Mutating a helical minibinder against a bacterial DUF1330 protein

An aspartate near the end of the target chain offered its negative charge from the side of a helix. It belonged to a largely helical site on a bacterial DUF1330 domain-containing protein, where acidic and amide side chains mingled with leucines and a methionine. The binder was an 88-residue miniprotein that faced this site with its first helix. All structures and binding effects described here are model predictions, and none is an experimental finding.

Target sequence: MAAYVIADVEVTDEALFDEYRKLVPATVESFGGRYIVRGGASEVVEGNQTPHRTVIIEFPSFEQARAWHASDEYANPKQMRIDSTNSNVMIVDGV

Starting binder sequence: NLAERIKALITRVRIAYHRARFRLSNRRNRIKRKLRRGEKSEEGEEELAGVEIAIAILDKVTAIVLSPLKSAHQREIRRLSSLLAIHQ

Here is the predicted structure of the unmutated complex.
């Protein structure tokens, strides 16, 4: 079953984040993933949280999503995201 | 302003660091793949150790360079915040 990496991203360093964005798609493709949301416009319809950039990536399985996140291929891009954002990232099984 | 200039320098250091580390990590992974395939040699193990040392040095030197820049940036942000608080 498909799984989803869901990220809430507040960008704190635009130039470093732009470098990150150039590198990460190839790593996602290498693990069979695809972007289904990548910073699209959003609206808070309930609750009081400030919306940030939302990213959702679909992977063939939870194991593939986990493997991507822990991979050597993603490791340097991951640190660029950490250095350039305040972000929360989770992996969720689909139906 | 000074805070913006310090931040820009930090970003340039981080981009250079990540580009260099990416090249070393790719080399490390290539060596590891050869060793796993049974093509290992003492030269291969020594090359791997050398790359690991280079990564460790790069990480440490970068931290030494970034630490004072991050401190200077934070001090300037606090100074500006204090000036705003006085004039509110």

In the starting model, binder residues Lys7 and Thr11 met the target loop carrying Thr12 and Asp13. Further along the binder helix, Arg14 and His18 reached the target's Asp83 and its neighbors, Ile15 and Arg19 met its Glu19, and Arg21 touched its Asn76. Each mutant was made from the running best, initially this starting design, and compared with it. All mutations were in the binder.

The first mutant carried p.Arg14Trp, replacing an arginine that lay against Leu16 and Asp83 of the target. The change was predicted to destabilize the complex. The mutant could not be placed on the target with confidence, so no contacts could be assigned to the tryptophan. A rigid, uncharged ring was probably a poor substitute for a flexible, positive side chain beside an aspartate. Arg14 was retained.

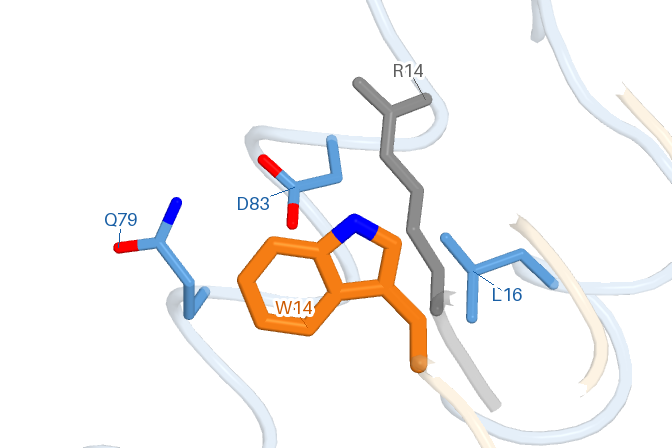
The p.Arg14Trp mutation near target Leu16, Gln79 and Asp83, with the old side chain in gray, the new one in orange and target residues in blue. Here and below, any dashes link polar atoms that lie close in one sampled model; the text follows the consensus of the predictions, so the two can differ.

Next came p.Thr11Ser, at a threonine that both rested on the target's Asp13 and formed a hydrogen bond with it. This mutation was predicted to stabilize the complex, and the mutant became the running best. Serine preserved the hydrogen bond while giving up the packing. Elsewhere, binder residues Ile15 and His18 settled against target Leu16, and binder Phe22 reached target Leu23. Serine is threonine without its methyl group, so the smaller side chain may have let the helix sit more snugly while still offering a hydroxyl to the aspartate.

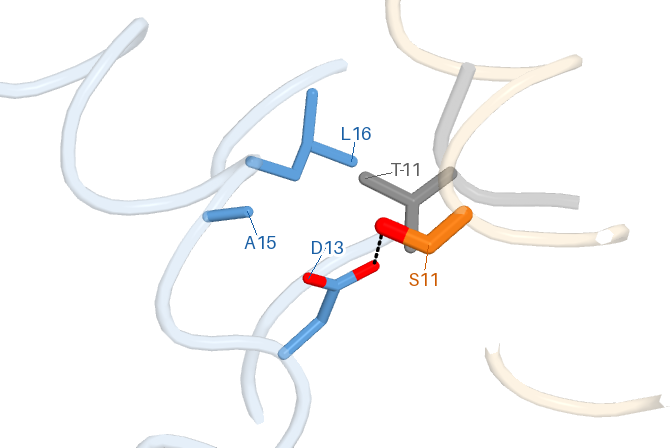
The p.Thr11Ser mutation, shown with Asp13, Ala15 and Leu16 of the target.

In p.Lys7Tyr, the residue replaced was a lysine that donated a hydrogen bond to the backbone of target Thr12. The prediction was a less stable complex, so Lys7 stayed. Tyrosine lay against the target's Asp13 and hydrogen-bonded to it, but no longer held the backbone. The new contacts apparently did not repay the loss of that bond and of a positive charge near an acidic loop.

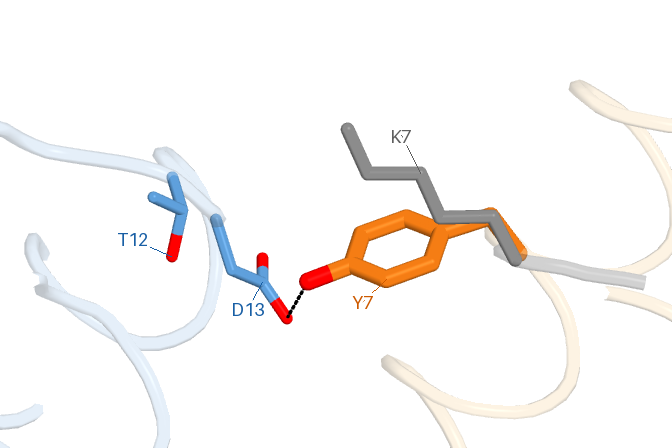
The p.Lys7Tyr mutation beside target residues Thr12 and Asp13.

The fourth mutant introduced p.His18Tyr. The histidine had been in contact with Leu16, Gln79 and Met80 of the target and had formed a hydrogen bond with Asp83. Tyrosine was predicted to stabilize the complex and was carried forward. It kept those interactions, added packing against Asp83, and made a hydrogen bond to the backbone of Gln79. The binder's Arg14 also gained a salt bridge to Asp83, although its Phe22 slipped away from target Leu23. The likely explanation was that tyrosine suited a mixed surface, with a larger ring to cover the nonpolar side chains and a hydroxyl that could reach the polar groups beside them.

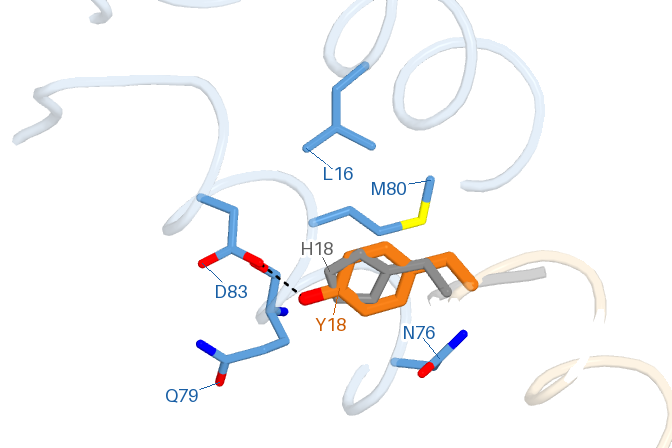
The p.His18Tyr mutation among target residues Leu16, Asn76, Gln79, Met80 and Asp83.

The next mutant combined p.Ser11Glu, p.Arg14Lys and p.Phe22Val. In the running best, Ser11 was hydrogen-bonded to target Asp13, and Phe22 only grazed target Asn76. Arg14 lay against the target's Leu16 and Asp83, engaging the latter through a salt bridge and a hydrogen bond to its backbone. Together the mutations were predicted to destabilize the complex severely, and none was kept. No reliable binding arrangement emerged. Glutamate may have been repelled by Asp13, and lysine lacks the broad hydrogen-bonding head of arginine, but the damage could not be assigned to any one change.

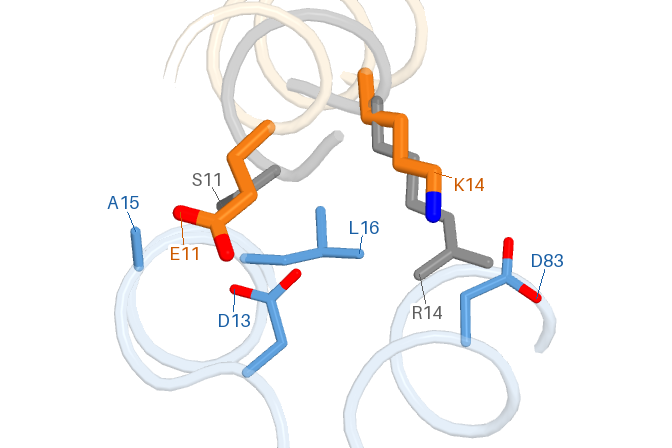
The p.Arg14Lys and p.Ser11Glu mutations, with target Asp13, Ala15, Leu16 and Asp83.

Position 22 was then changed alone, with p.Phe22Gln replacing the ring that brushed the target's Asn76. A more stable complex was predicted, making this mutant the running best. Glutamine formed a hydrogen bond with Asn76 and lay against target Leu23. Its methylene groups could rest on a leucine while its amide paired with an asparagine, which probably served this spot better than a large hydrophobic group that had been making little contact.

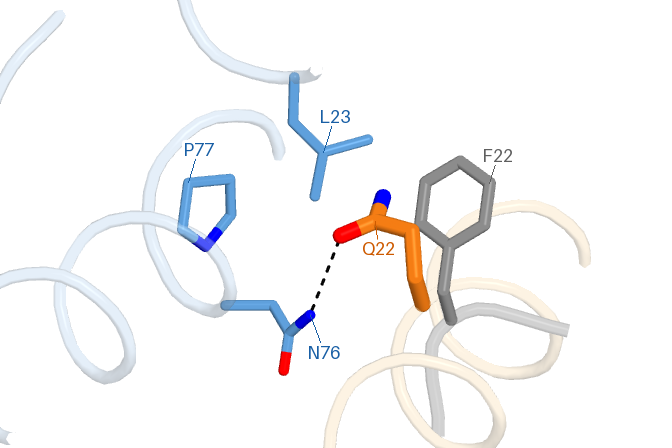
The p.Phe22Gln mutation near Leu23, Asn76 and Pro77 of the target.

The seventh mutant, p.Arg14Asn, exchanged the arginine that touched target Leu16 and formed a salt bridge with Asp83. It was predicted to destabilize the complex and was set aside. Asparagine still touched Leu16 but lost Asp83 altogether. Being short and neutral, it presumably could neither span the distance to the carboxylate nor complement its charge.

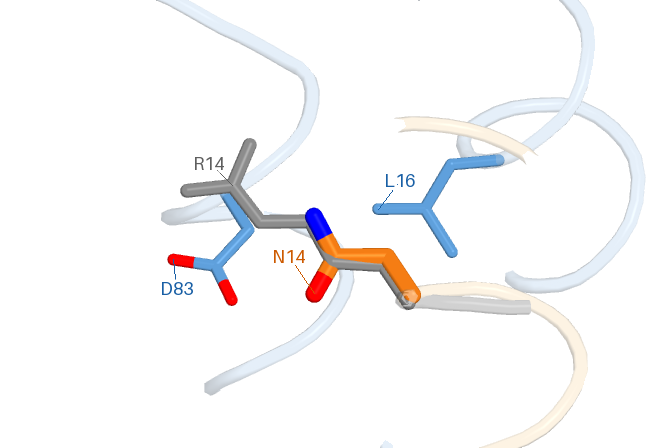
The p.Arg14Asn mutation, with target residues Leu16 and Asp83.

On the binder's second helix, p.Ala54Lys replaced an alanine that had no persistent contact with the target. Predicted stability was essentially unchanged, and the running best stood. The lysine found no partner either, suggesting that a positive charge away from the interface offered little, even against an acidic site.

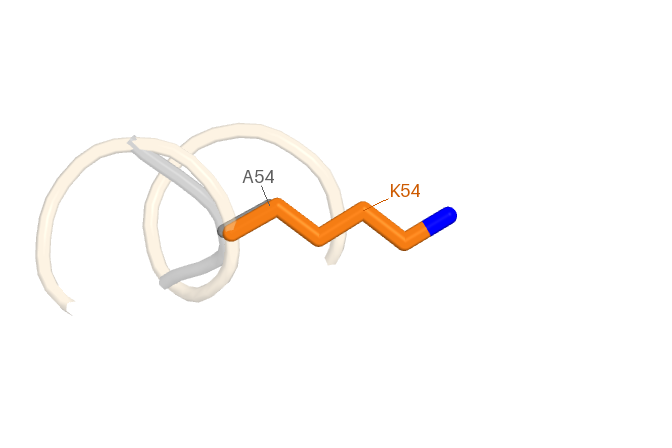
The p.Ala54Lys mutation, with no target residue near enough to be drawn.

Back on the first helix, p.Arg28Lys altered an arginine that did not regularly touch the target. The swap was predicted to be neutral for the complex and was not adopted. Lysine kept the same charge and likewise stayed clear of the target, so there was little to gain or lose.

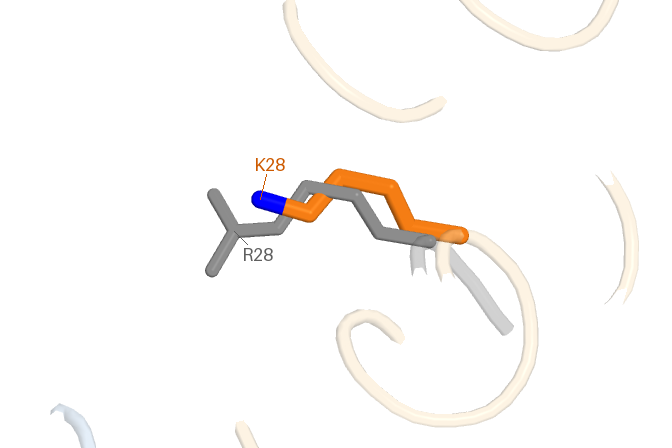
The p.Arg28Lys mutation, with no target residue close enough to appear.

The tenth mutant brought together p.Lys7Ile, p.Arg14Asp and p.Gln22Asp. Lys7 had held the backbone of target Thr12, Arg14 had engaged Leu16 and Asp83, and Gln22 had met Leu23 and Asn76. The combination was predicted to be strongly destabilizing and was discarded. The model gave no trustworthy placement for the binder. Removing positive charges and adding negative ones probably set it against the acidic surface, with the new Asp14 where a partner for target Asp83 had been, although the individual effects were not separated.

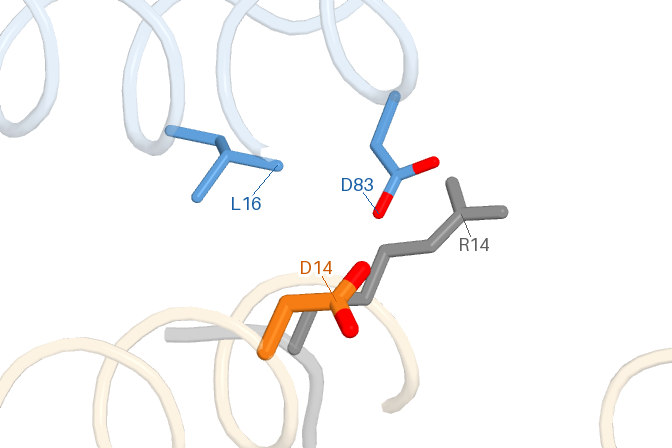
The p.Arg14Asp mutation beside the target's Leu16 and Asp83.

Another mutant joined p.Arg28Lys with p.Asn29Phe and p.Gly38Glu. Of the original residues, Asn29 made only glancing contact with target Asp72 and Glu73, while Arg28 and the loop residue Gly38 had no lasting contact. This set was predicted to stabilize the complex, and all three mutations entered the running best. Phe29 lay against Asp72 and Glu73, whereas Lys28 and Glu38 remained off the target. The ring may have extended the interface by covering the carbon portions of those acidic side chains. However, although p.Arg28Lys had been neutral alone, neither of the other mutations was tested singly, so the gain could be credited only to the set.

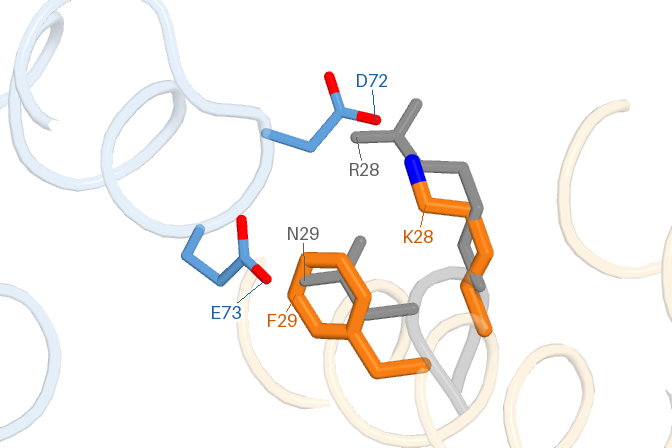
The p.Asn29Phe and p.Arg28Lys mutations, with target residues Asp72 and Glu73.

The mutations p.Asn1Ser, p.Gly44Asp and p.Lys60Arg were then tried together, the first at the binder's amino terminus and the others on its second helix. None of the old residues had a steady partner on the target. The complex was predicted to be about as stable as before, and the mutations were left behind. The new residues also made no sustained contact. A salt bridge that the running best formed between binder Lys32 and target Asp72 disappeared, which hinted that this pairing contributed little.

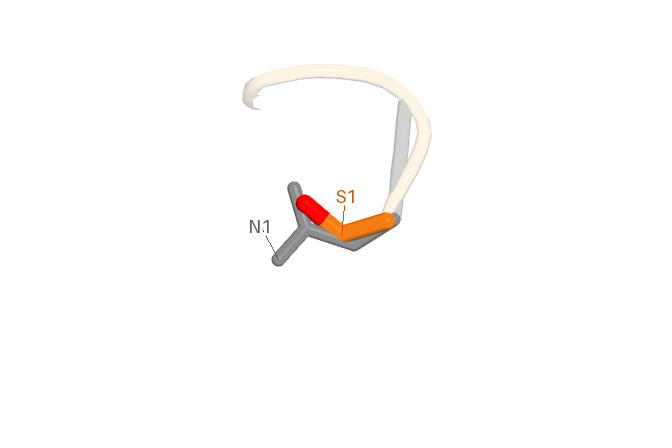
The p.Asn1Ser mutation, with no target residue within drawing range.

With p.Leu83Ala, a leucine near the end of the binder's second helix was shortened. It had made no consistent contact with the target. The prediction showed no appreciable change in stability, so the leucine remained. Alanine was equally uninvolved, as might be expected outside the binding face.

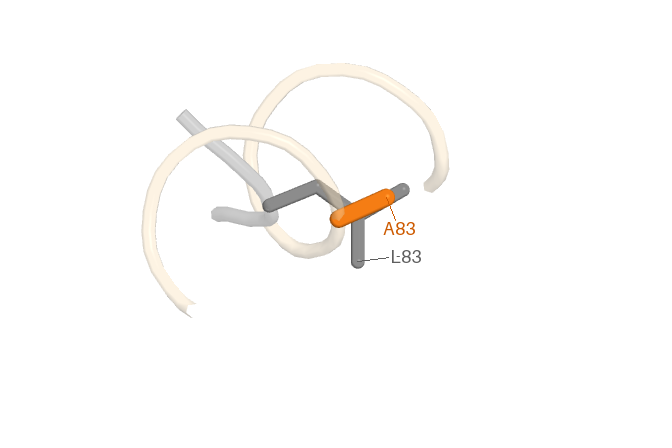
The binder's p.Leu83Ala mutation, with no target residue near enough to show.

The adjacent position received p.Ser82Arg, replacing a serine that also had no regular contact with the target. This was predicted neither to stabilize nor to destabilize the complex appreciably, and it was not kept. Despite its length and charge, the arginine formed no lasting interaction with the target.

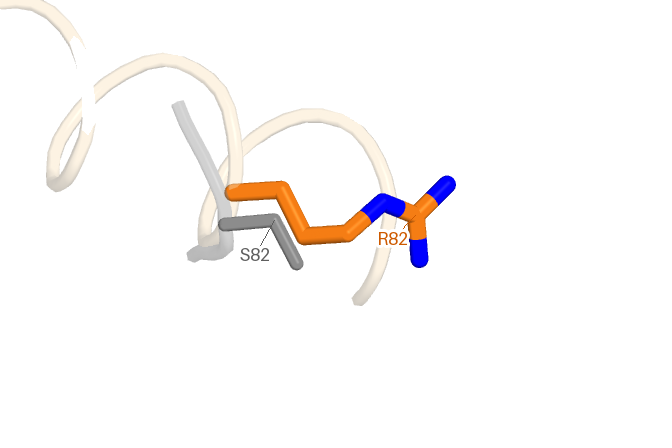
The p.Ser82Arg mutation, with no target residue close enough to be included.

The fifteenth mutant carried p.Arg14Ile, at the arginine that rested on target Leu16 and paired with Asp83. A large destabilization of the complex was predicted, and arginine was again retained. Isoleucine touched only Leu16. Binder Tyr18 gained contact with target Asn76, but binder Lys7 lost its hydrogen bond to the Thr12 backbone, suggesting that the helix had shifted. As with asparagine, contact with the leucine was evidently insufficient without a long, positive side chain to engage Asp83.

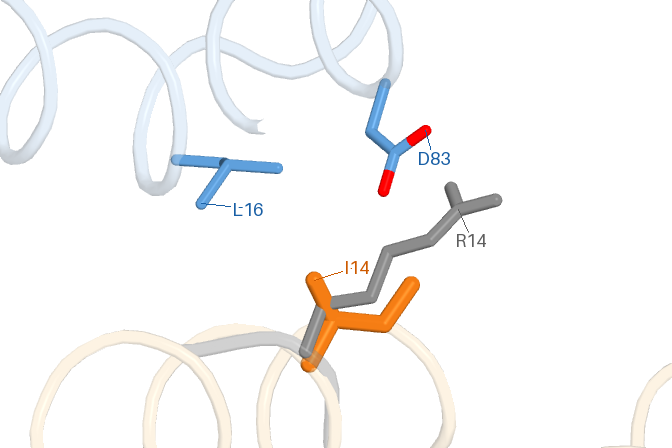
The p.Arg14Ile mutation, shown with Leu16 and Asp83 of the target.

A further mutant combined p.Leu2Glu on the first helix with p.Ile53Arg and p.Leu83Ala on the second. None of these hydrophobic residues had been in steady contact with the target. Predicted stability stayed about the same, leaving the running best in place. The replacements did not engage the target, and the salt bridge from binder Lys32 to target Asp72 was again lost without evident cost. The contacts did not explain why it broke.

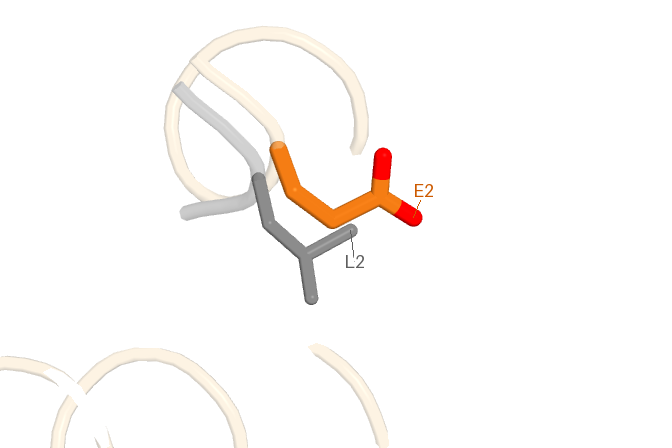
The p.Leu2Glu mutation, with no target residue lying close enough to be drawn.

The best design overall was therefore the eleventh mutant, which carried p.Thr11Ser, p.His18Tyr, p.Phe22Gln, p.Arg28Lys, p.Asn29Phe and p.Gly38Glu. Together these were predicted to stabilize the complex greatly relative to the starting design, and its interface was modelled with confidence.

Final binder sequence: NLAERIKALISRVRIAYYRARQRLSNRKFRIKRKLRREEKSEEGEEELAGVEIAIAILDKVTAIVLSPLKSAHQREIRRLSSLLAIHQ

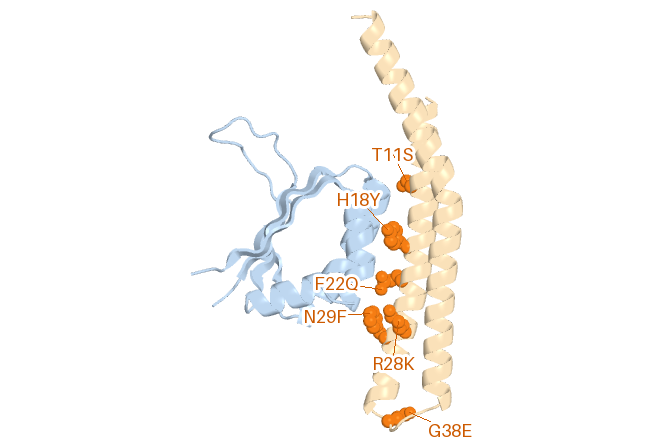
The whole final complex, with the target in pale blue, the binder in pale orange and the side chains that differ from the start as orange spheres.

For this target, the predictions favored a single helical face that combined packing with well-placed polar groups. At its center, binder position 14 called for arginine, spanning target Leu16 and Asp83, and position 18 for tyrosine, covering Leu16, Gln79 and Met80 while hydrogen-bonding to Asp83 and the Gln79 backbone. At the target loop, the preferred residues were lysine at position 7 for the Thr12 backbone and a small hydroxyl side chain at position 11 for Asp13. Glutamine at position 22 suited target Leu23 and Asn76, and phenylalanine at position 29, against Asp72 and Glu73, was favored as part of a set.

Binder residues Ile15, Arg19 and Arg21 completed the modelled interface but were never varied. Ile15 lay on target Ala15, Leu16 and Glu19, Arg19 formed a salt bridge with Glu19, and Arg21 rested on Asn76, while the bridge from binder Lys32 to Asp72 appeared dispensable. The predictions argued against replacing Arg14, against tyrosine at position 7, and against combinations that put acidic side chains on the binding face. Mutations confined to positions away from that face made little predicted difference.